# Reshaping a minibinder against a lipocalin-like protein

The target was a lipocalin-like domain-containing protein from Alphaproteobacteria, or possibly one domain of it: MMRVFAAALAVFVLAGAAQAKEIVVQVDAKAGPWLVKANKEMKYGIGDNAPPVIVSGLGPGMLGSLEIYADGTTVAGGAAVDGTGVPDTAVDDQKGPKGKFYPSFYTPKILYPANAHALIGAFVDADGVLVSRPFVIGTGVRVPIPETAVALALGFNDVSFAGNSGSLTVTLVTPED

The starting design was a 75-residue minibinder: SDREIRAIQREFRPLLRDADENDPASFSAIEARAEERLRAVVEAEARRTGEDPEAVNQYVGLSVDFAIFEATEGR

Modelled complex:
């Protein structure tokens, strides 16, 4: 009697966590790549962006790589483009003496060579604070997960966001353990 | 392996943190050493798994950049 009841409860508890291999989200073309308010040294754009799309569940200390794929197209003032952004608009990131990067108040500052409107990823902690250098996803990337990361922020390399339209389908493949 | 990559990053973190801000060449030398160590591990893994050389280059670059960020901007 009591063992059957306890077994039923255990089954429900165990079934709650078994199958997280892929995470699929939609990333609106208006999404900024990280929360400026949490990262005041990393300002971008003119402030008309939607919040970043945040994908949780990475957990501190997760060991391994995150695979990220982006499908579809979006519009940022021209023809529809995929996650690689507007062709031939790549700008370089600039490193300081210790490899630091410095945000700017003028037109988009890309931390890596990236086209305008390229899809950007950034690992963050529970408060949305950057724990890694932001990186270009384009249409796909495999990236090491930083020890302190708990989430991935997703958005676009843009200055003005309000006129953008569409969304990308972004798939994350987490480490098995 | 991922454990090896993480161990190398932890080894270089204090070196990058403590590098002389008035000597950019010294910082770049530490960065180059970290890259060399990380590349060796990642390329060995890529030979076992058959990964594309361009993906290997990107992953090594990200691993180095993340170590630098953790050392200089980390919380």
């Amino acid at each position: 009697m009591m063992r059957v009841f306890a077994a039923a409860l255990a089954v429900f508890v165990l079934a709650g966590a078994a199958q997280a291999k892929e995470i699929v989200v939609q990333v609106d073309a208006k999404a900024g790549p990280w929360l400026v308010k949490a990262n005041k040294e990393m300002k971008y754009g003119i402030g008309d962006n939607a919040p970043p799309v945040i994908v949780s569940g990475l957990g501190p200390g997760m060991l391994g790589s995150l695979e990220i794929y982006a499908d579809g197209t979006t519009v940022a003032g021209g023809a529809a483009v995929d996650g690689t952004g507007v062709p031939d608009t790549a700008v370089d990131d600039q490193k300081g003496p210790k490899g630091k990067f410095y945000p700017s108040f003028y037109t988009p500052k890309i931390l890596y060579p990236a086209n305008a409107h390229a899809l950007i990823g950034a690992f963050v902690d529970a408060d949305g604070v950057l724990v890694s250098r932001p990186f270009v996803i384009g249409t796909g990337v495999r990236v090491p997960i930083p020890e302190t990361a708990v989430a991935l922020a997703l958005g676009f390399n843009d200055v003005s966001f309000a006129g953008n339209s569409g969304s990308l389908t972004v798939t994350l493949v987490t480490p098995e353990d | 392996s991922d454990r090896e990559i993480r161990a190398i990053q932890r080894e270089f973190r204090p070196l990058l943190r403590d590098a002389d801000e008035n000597d950019p060449a010294s910082f770049s030398a530490i960065e180059a050493r970290a890259e060399e160590r990380l590349r060796a591990v990642v390329e060995a893994e890529a030979r076992r798994t058959g990964e594309d050389p361009e993906a290997v280059n990107q992953y090594v670059g990200l691993s180095v950049d993340f170590a630098i960020f953790e050392a200089t901007e980390g919380r």

The site combined hydrophobic target residues, including F123, F135, V143 and P144, with the charged R133, R142 and E147. The binder's third helix lay across the hydrophobic patch, while its first helix met the target loops carrying L63 and E147. Below, residues belong to the binder unless identified as the target's.

All structures and binding changes were computed by a model, not measured. Each candidate was built on the running best, initially the starting design.

## The end of helix 1 and the middle of helix 3

The first candidate carried A19→W in helix 1, where alanine only grazed target K98. With this substitution, binding would probably be severely compromised. The model could not place the binder reliably, so the cause was unclear, though tryptophan may have been too bulky here.

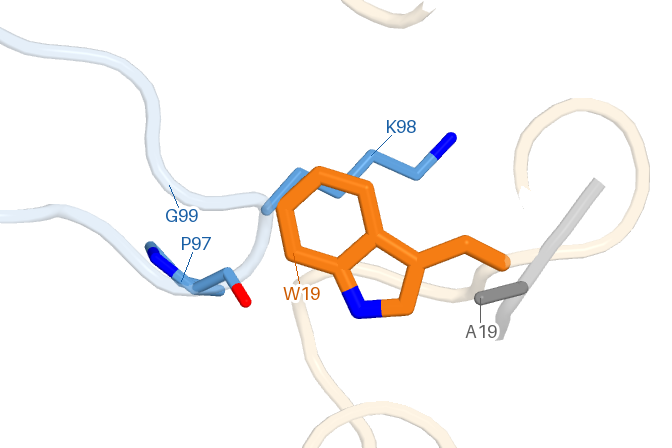
A19→W laid onto the earlier pose near target P97, K98 and G99, with the old side chain gray, the new one orange and target residues blue. Dashes in these pictures mark polar contacts in a single prediction; a bond that most other predictions lack is treated as absent in the text.

S63→W replaced a helix 3 serine that lightly brushed target P144. Introduced into this binder, it was a predicted setback. No dependable bound arrangement emerged, perhaps because the large indole ring kept the helix from settling beside the proline.

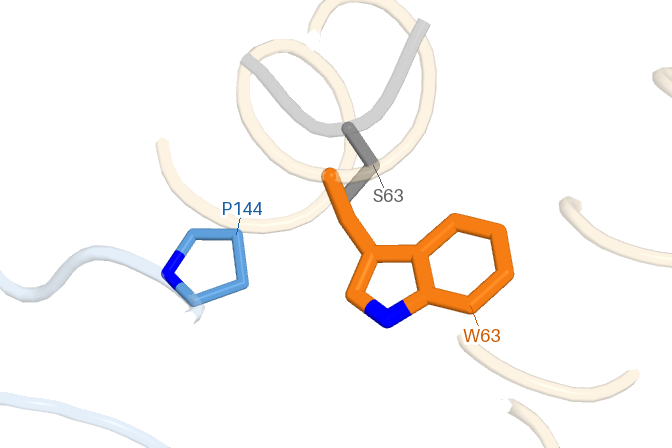
S63→W beside target P144.

L62→F changed a leucine that rested against target F135, V143 and P144. When assessed, the candidate outperformed the running best in predicted binding. Phenylalanine kept those partners and also reached target L111 and V141, although Y59 lost its hydrogen bond to target S65. The broader ring probably covered the hydrophobic patch more fully, and F62 was carried forward.

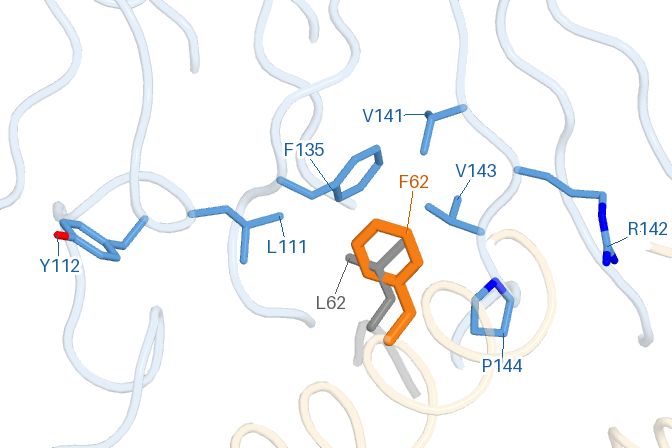
L62→F among target L111, F135, V141, V143 and P144.

V56→A shortened a helix 3 residue with no lasting target contact. Introducing it gave an improvement in modelled binding, and it was kept. Alanine made no lasting contact either, although R3 now leaned against target L63. The contacts did not clearly explain the gain; a smaller side chain may have adjusted how the helices sat together.

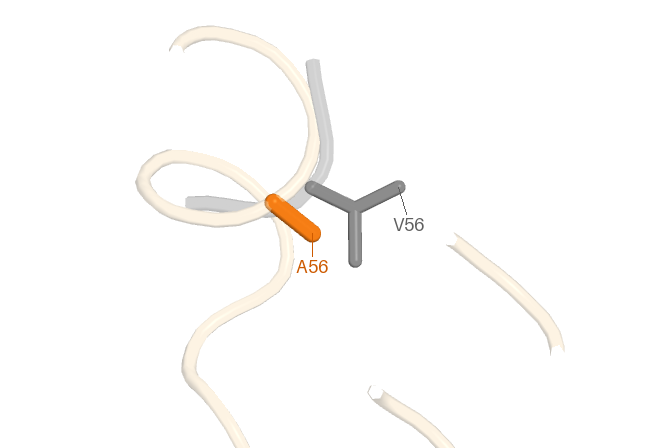
V56→A, with no target residue close enough to be drawn.

The next candidate combined D20→Y, I30→V, F62→L and S63→Q. D20 and I30 had no regular target partners, F62 lay against target F135, V141, V143 and P144, and S63 skimmed that same proline. If these substitutions were made, binding would probably be badly compromised. The binder's placement became uncertain. Undoing the favorable phenylalanine plausibly contributed, but the four effects could not be separated.

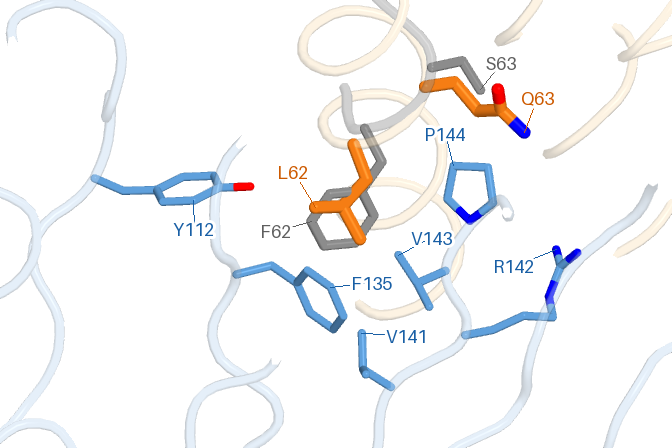
F62→L and S63→Q near target F135, V141, V143 and P144.

## The start of helix 1 and the borders of the hydrophobic patch

D2→R reversed the charge of a residue nestled against target L63 and G64. In this binder, it was a major setback for predicted binding, and no reliable complex emerged. D2 had shown no salt bridge to the target, so other explanations seemed likelier: aspartate often stabilizes a helix's amino terminus, and its short side chain may have suited the close approach to the loop.

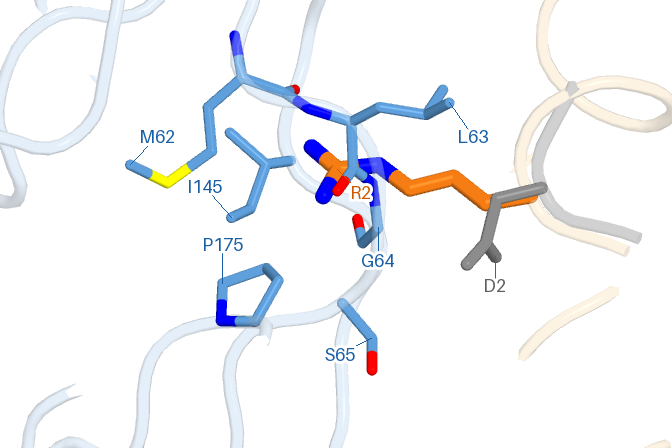
D2→R laid onto the earlier pose near target L63, G64 and S65.

R6→Y, Q58→L, Y59→V and F62→L came together. R6 had hydrogen-bonded to the backbone of target M62 and I145 and touched target L63 and E147. Q58 had grazed target V141, Y59 had covered target S65 and R142 through P144, and F62 had occupied the hydrophobic patch. On assessment, the candidate fell far below the running best in predicted binding.

Y6 bonded to the backbone of target G64 and I145, and L58 met target Y112 and V141, but V59 retained only target R142. L62 touched target L111, F135 and V143, leaving the proline. Smaller side chains at 59 and 62 may have weakened the central packing, though no substitution could be blamed individually.

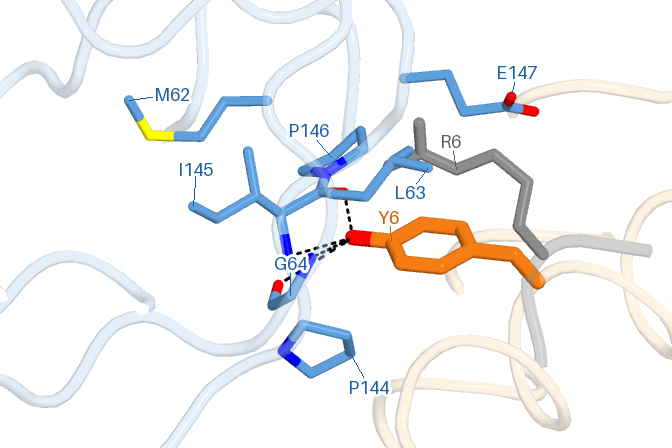
R6→Y near target M62, L63, G64, I145 and E147.

S63→N altered the serine at the edge of target P144. Introducing it brought a steep decline in computed binding, with no trustworthy placement. Asparagine fared worse than the much larger tryptophan, so bulk alone was not the explanation. Its poor helix-forming tendency may have added to crowding at this position.

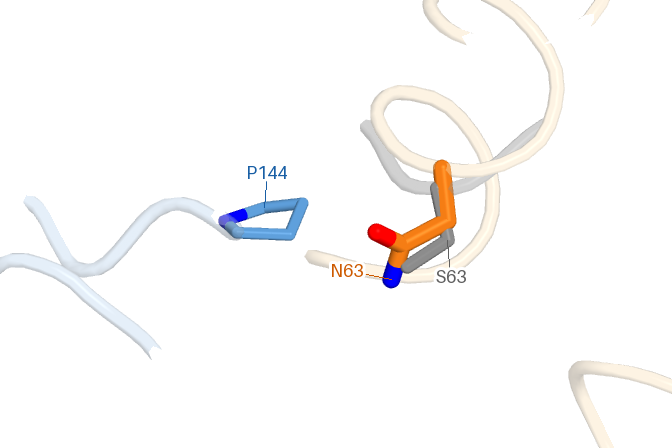
S63→N laid onto the earlier pose beside target P144.

Another candidate joined S28→P, I30→V and A44→E in helix 2 with Q58→L in helix 3. The helix 2 residues had no persistent target contacts, and Q58 only just reached target V141. With this set, binding would probably be improved, and all four substitutions entered the running best.

L58 settled against target Y112, while the other three still made no regular contact. Leucine against an aromatic ring offered a plausible hydrophobic gain. However, it was not tested alone and had also appeared in a losing combination, so effects within helix 2 could have mattered too.

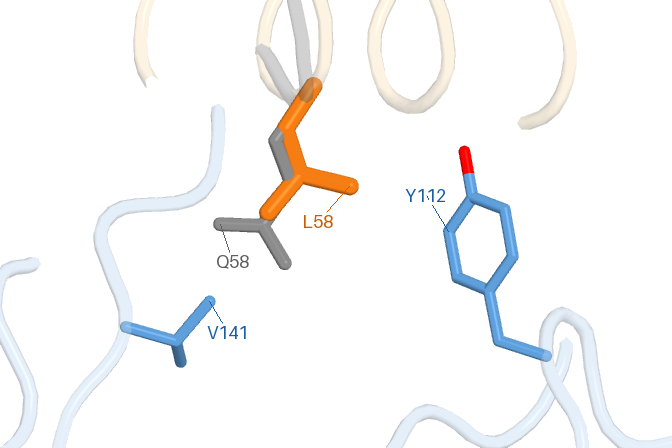
Q58→L near target Y112 and V141.

## The far end of helix 3

F69→A removed a ring that lay along target L130, V131, S132 and R133. Introduced into the running best, it was a large predicted setback. The model no longer settled on a bound position, suggesting that the ring had helped anchor this end of the helix.

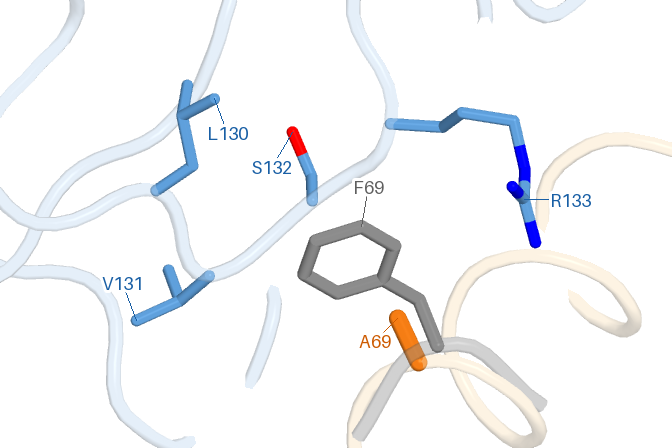
F69→A laid onto the earlier pose near target L130, V131, S132 and R133.

F69→Q put a polar side chain in place of the same ring along that target loop. When assessed, the candidate greatly underperformed the running best in modelled binding. Glutamine still reached target S132 and R133 but lost target L130 and V131. Because the lost partners were the hydrophobic ones, the position probably needed a broad nonpolar surface, which neither alanine nor glutamine supplied.

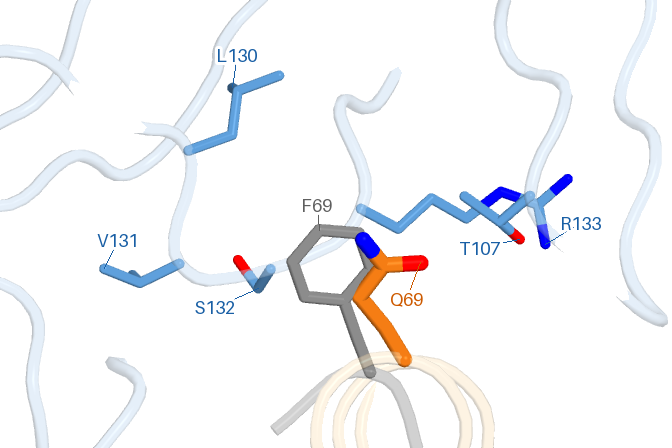
F69→Q near target L130, V131, S132 and R133.

## The arginines of helix 1

R10→G removed a side chain that formed a salt bridge with target E147. Introducing it produced a decline in predicted binding. Glycine had no lasting contact, and R13 also lost its bridge to target E147, although R6 gained a hydrogen bond to the backbone of target G61. Lost charge pairing was the likely cost, possibly compounded by glycine loosening the helix.

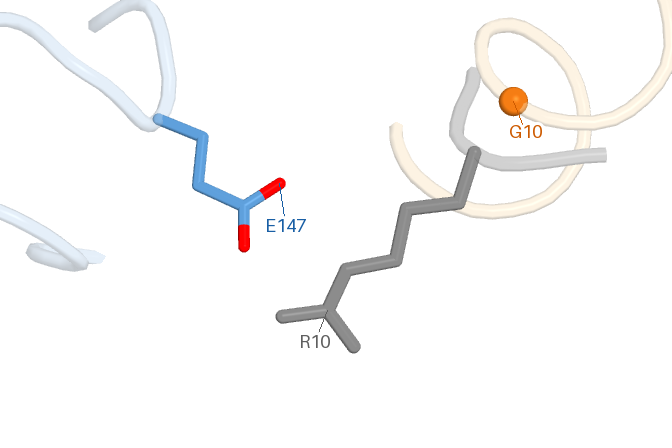
R10→G near target E147.

R6→F replaced the arginine that bonded to the backbone of target M62 and I145 while resting against target L63 and E147. If this substitution were made, binding would probably be greatly compromised. Phenylalanine still touched target L63 and E147, but its ring could not donate those hydrogen bonds. Arginine's value therefore seemed to lie in its polar, charged tip, which linked two target loops.

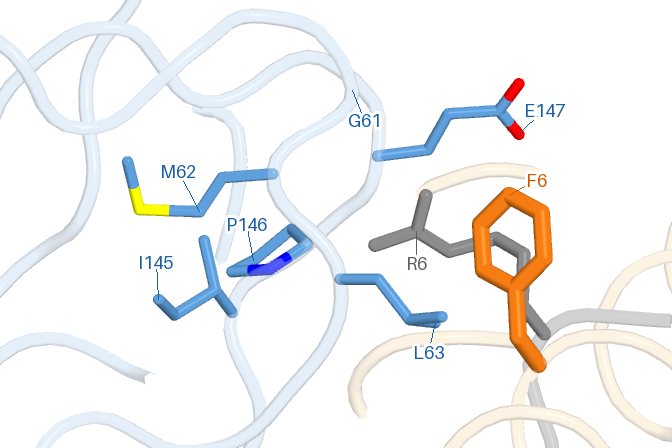
R6→F among target M62, L63, I145 and E147.

## The aromatic face of helix 3 and its charged flanks

Y59→K exchanged the tyrosine spread over target S65, R142, V143 and P144. In this binder, it was a severe setback for computed binding, and the complex could not be modelled with confidence. Lysine lacked the flat packing surface, and its positive charge may have been unwelcome beside target R142.

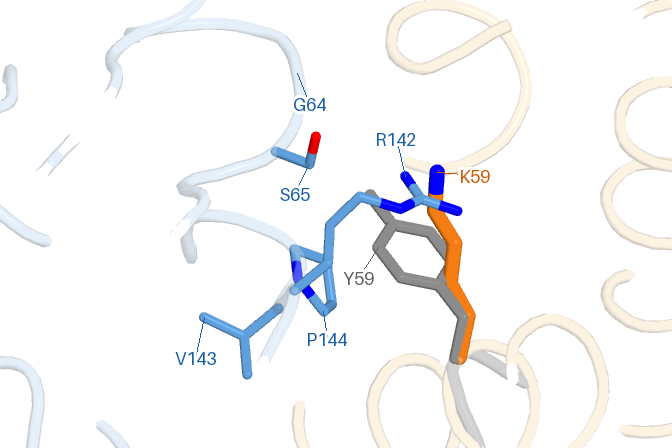
Y59→K laid onto the earlier pose near target S65, R142, V143 and P144.

R10→K, E51→R, Y59→L and F66→A formed the next candidate. R10 and E51 had made salt bridges with target E147 and R142, respectively. Y59 had covered target S65 and R142 through P144, while F66 had contacted target F123, S132, F135, P144 and P146. On assessment, predicted binding lagged far behind the running best, with no credible placement. Losing two aromatic rings and putting a positive charge near target R142 were all plausible causes, but their shares were unknown.

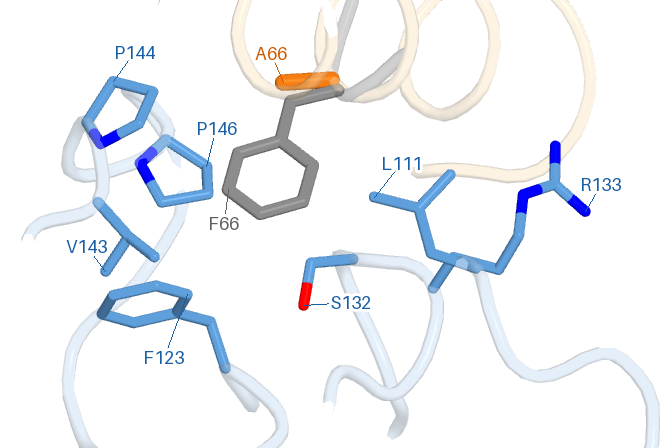
F66→A laid onto the earlier pose near target F123, S132, P144 and P146.

Y59→F, G61→F, F62→A and F69→Y redistributed the rings of helix 3. Y59 and F69 had the partners already described, and G61 had no regular one. By this stage, F62 touched target L111, Y112, F135, V141, V143 and P144. Introducing the set gave a sharp decline in expected binding.

The binder shifted on the target. F59 kept tyrosine's partners and F61 reached target K100, L111 and Y112, but A62 made only glancing contacts and Y69 lost target L130. A new ring at 61 apparently could not compensate for the other changes, of which emptying position 62 was a likely but unproven cost.

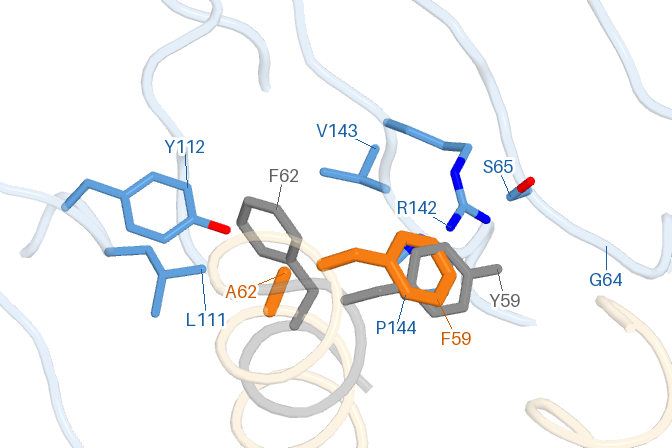
Y59→F and F62→A near target S65, L111, Y112, R142, V143 and P144.

D2→S, R13→L, L58→F and F69→V altered both contacting helices. D2 had met target L63 and G64, R13 had paired with target E147, L58 had touched target Y112, and F69 had lined target L130 through R133. With these substitutions, binding would probably be heavily compromised. The predicted complex was too uncertain to show new contacts. Losing F69 fitted the earlier results there, though the other changes could also have contributed.

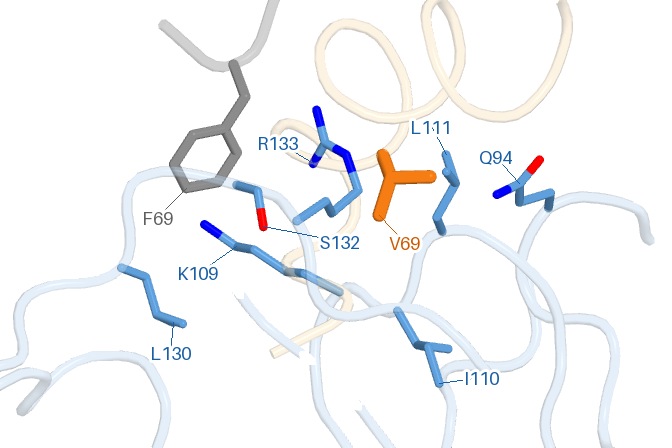
F69→V laid onto the earlier pose near target L111, L130, S132 and R133.

R13→N shortened and neutralized an arginine that formed a salt bridge with target E147. Introduced alone, it was a setback for predicted binding. Asparagine held no lasting target contact, probably because it lacked both the reach and the charge to engage the glutamate.

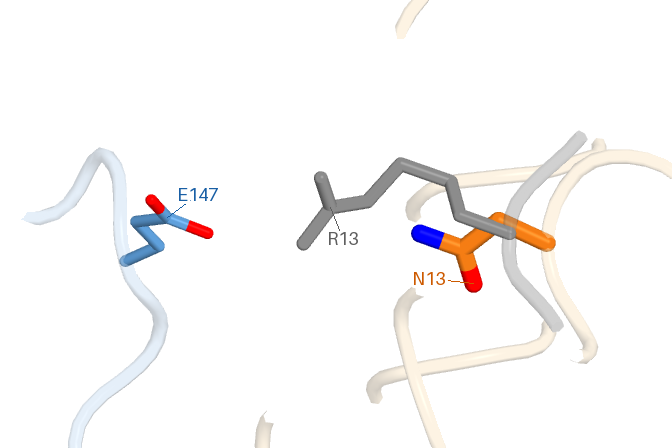
R13→N near target E147.

## The whole interface

The overall best carried S28→P, I30→V, A44→E, V56→A, Q58→L and L62→F. Its predicted binding was far better than the starting design's, and its interface was modelled with confidence.

Its sequence was: SDREIRAIQREFRPLLRDADENDPASFPAVEARAEERLRAVVEEEARRTGEDPEAANLYVGFSVDFAIFEATEGR

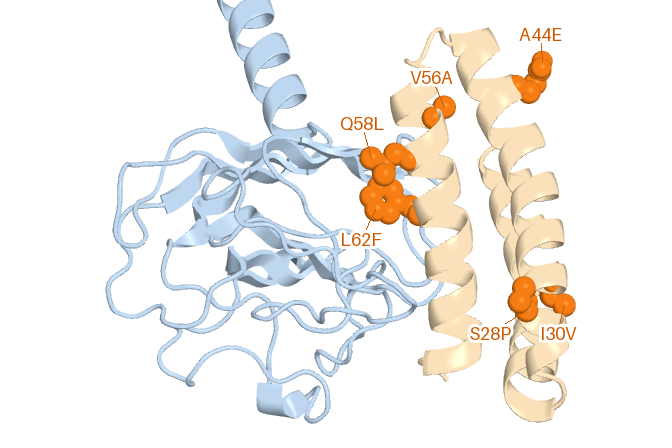
The final complex, with the target pale blue, the binder pale orange and side chains that differ from the start shown as orange spheres.

The predictions favored an aromatic face on helix 3. Y59 lay beside target R142 and P144, F62 filled the patch around target F135 and V143, and F69 covered target L130 through R133. F66 and L58 extended this nonpolar surface, although neither was tested alone.

Around that face, the predictions favored arginine at 6 for hydrogen bonds to the target backbone, arginines at 10 and 13 for target E147, and aspartate over arginine at 2. E51 and D65 supplied acidic partners for target R142 and R133, a role inferred mainly from the modelled contacts. Small residues were preferred at some positions with little or no contact: alanine at 19 and 56, and serine at 63.

The changes to avoid, by these predictions, were trading the contacting rings for small or polar side chains, removing the contacting arginines of helix 1, placing positive charge near target R142, and enlarging positions 19 or 63.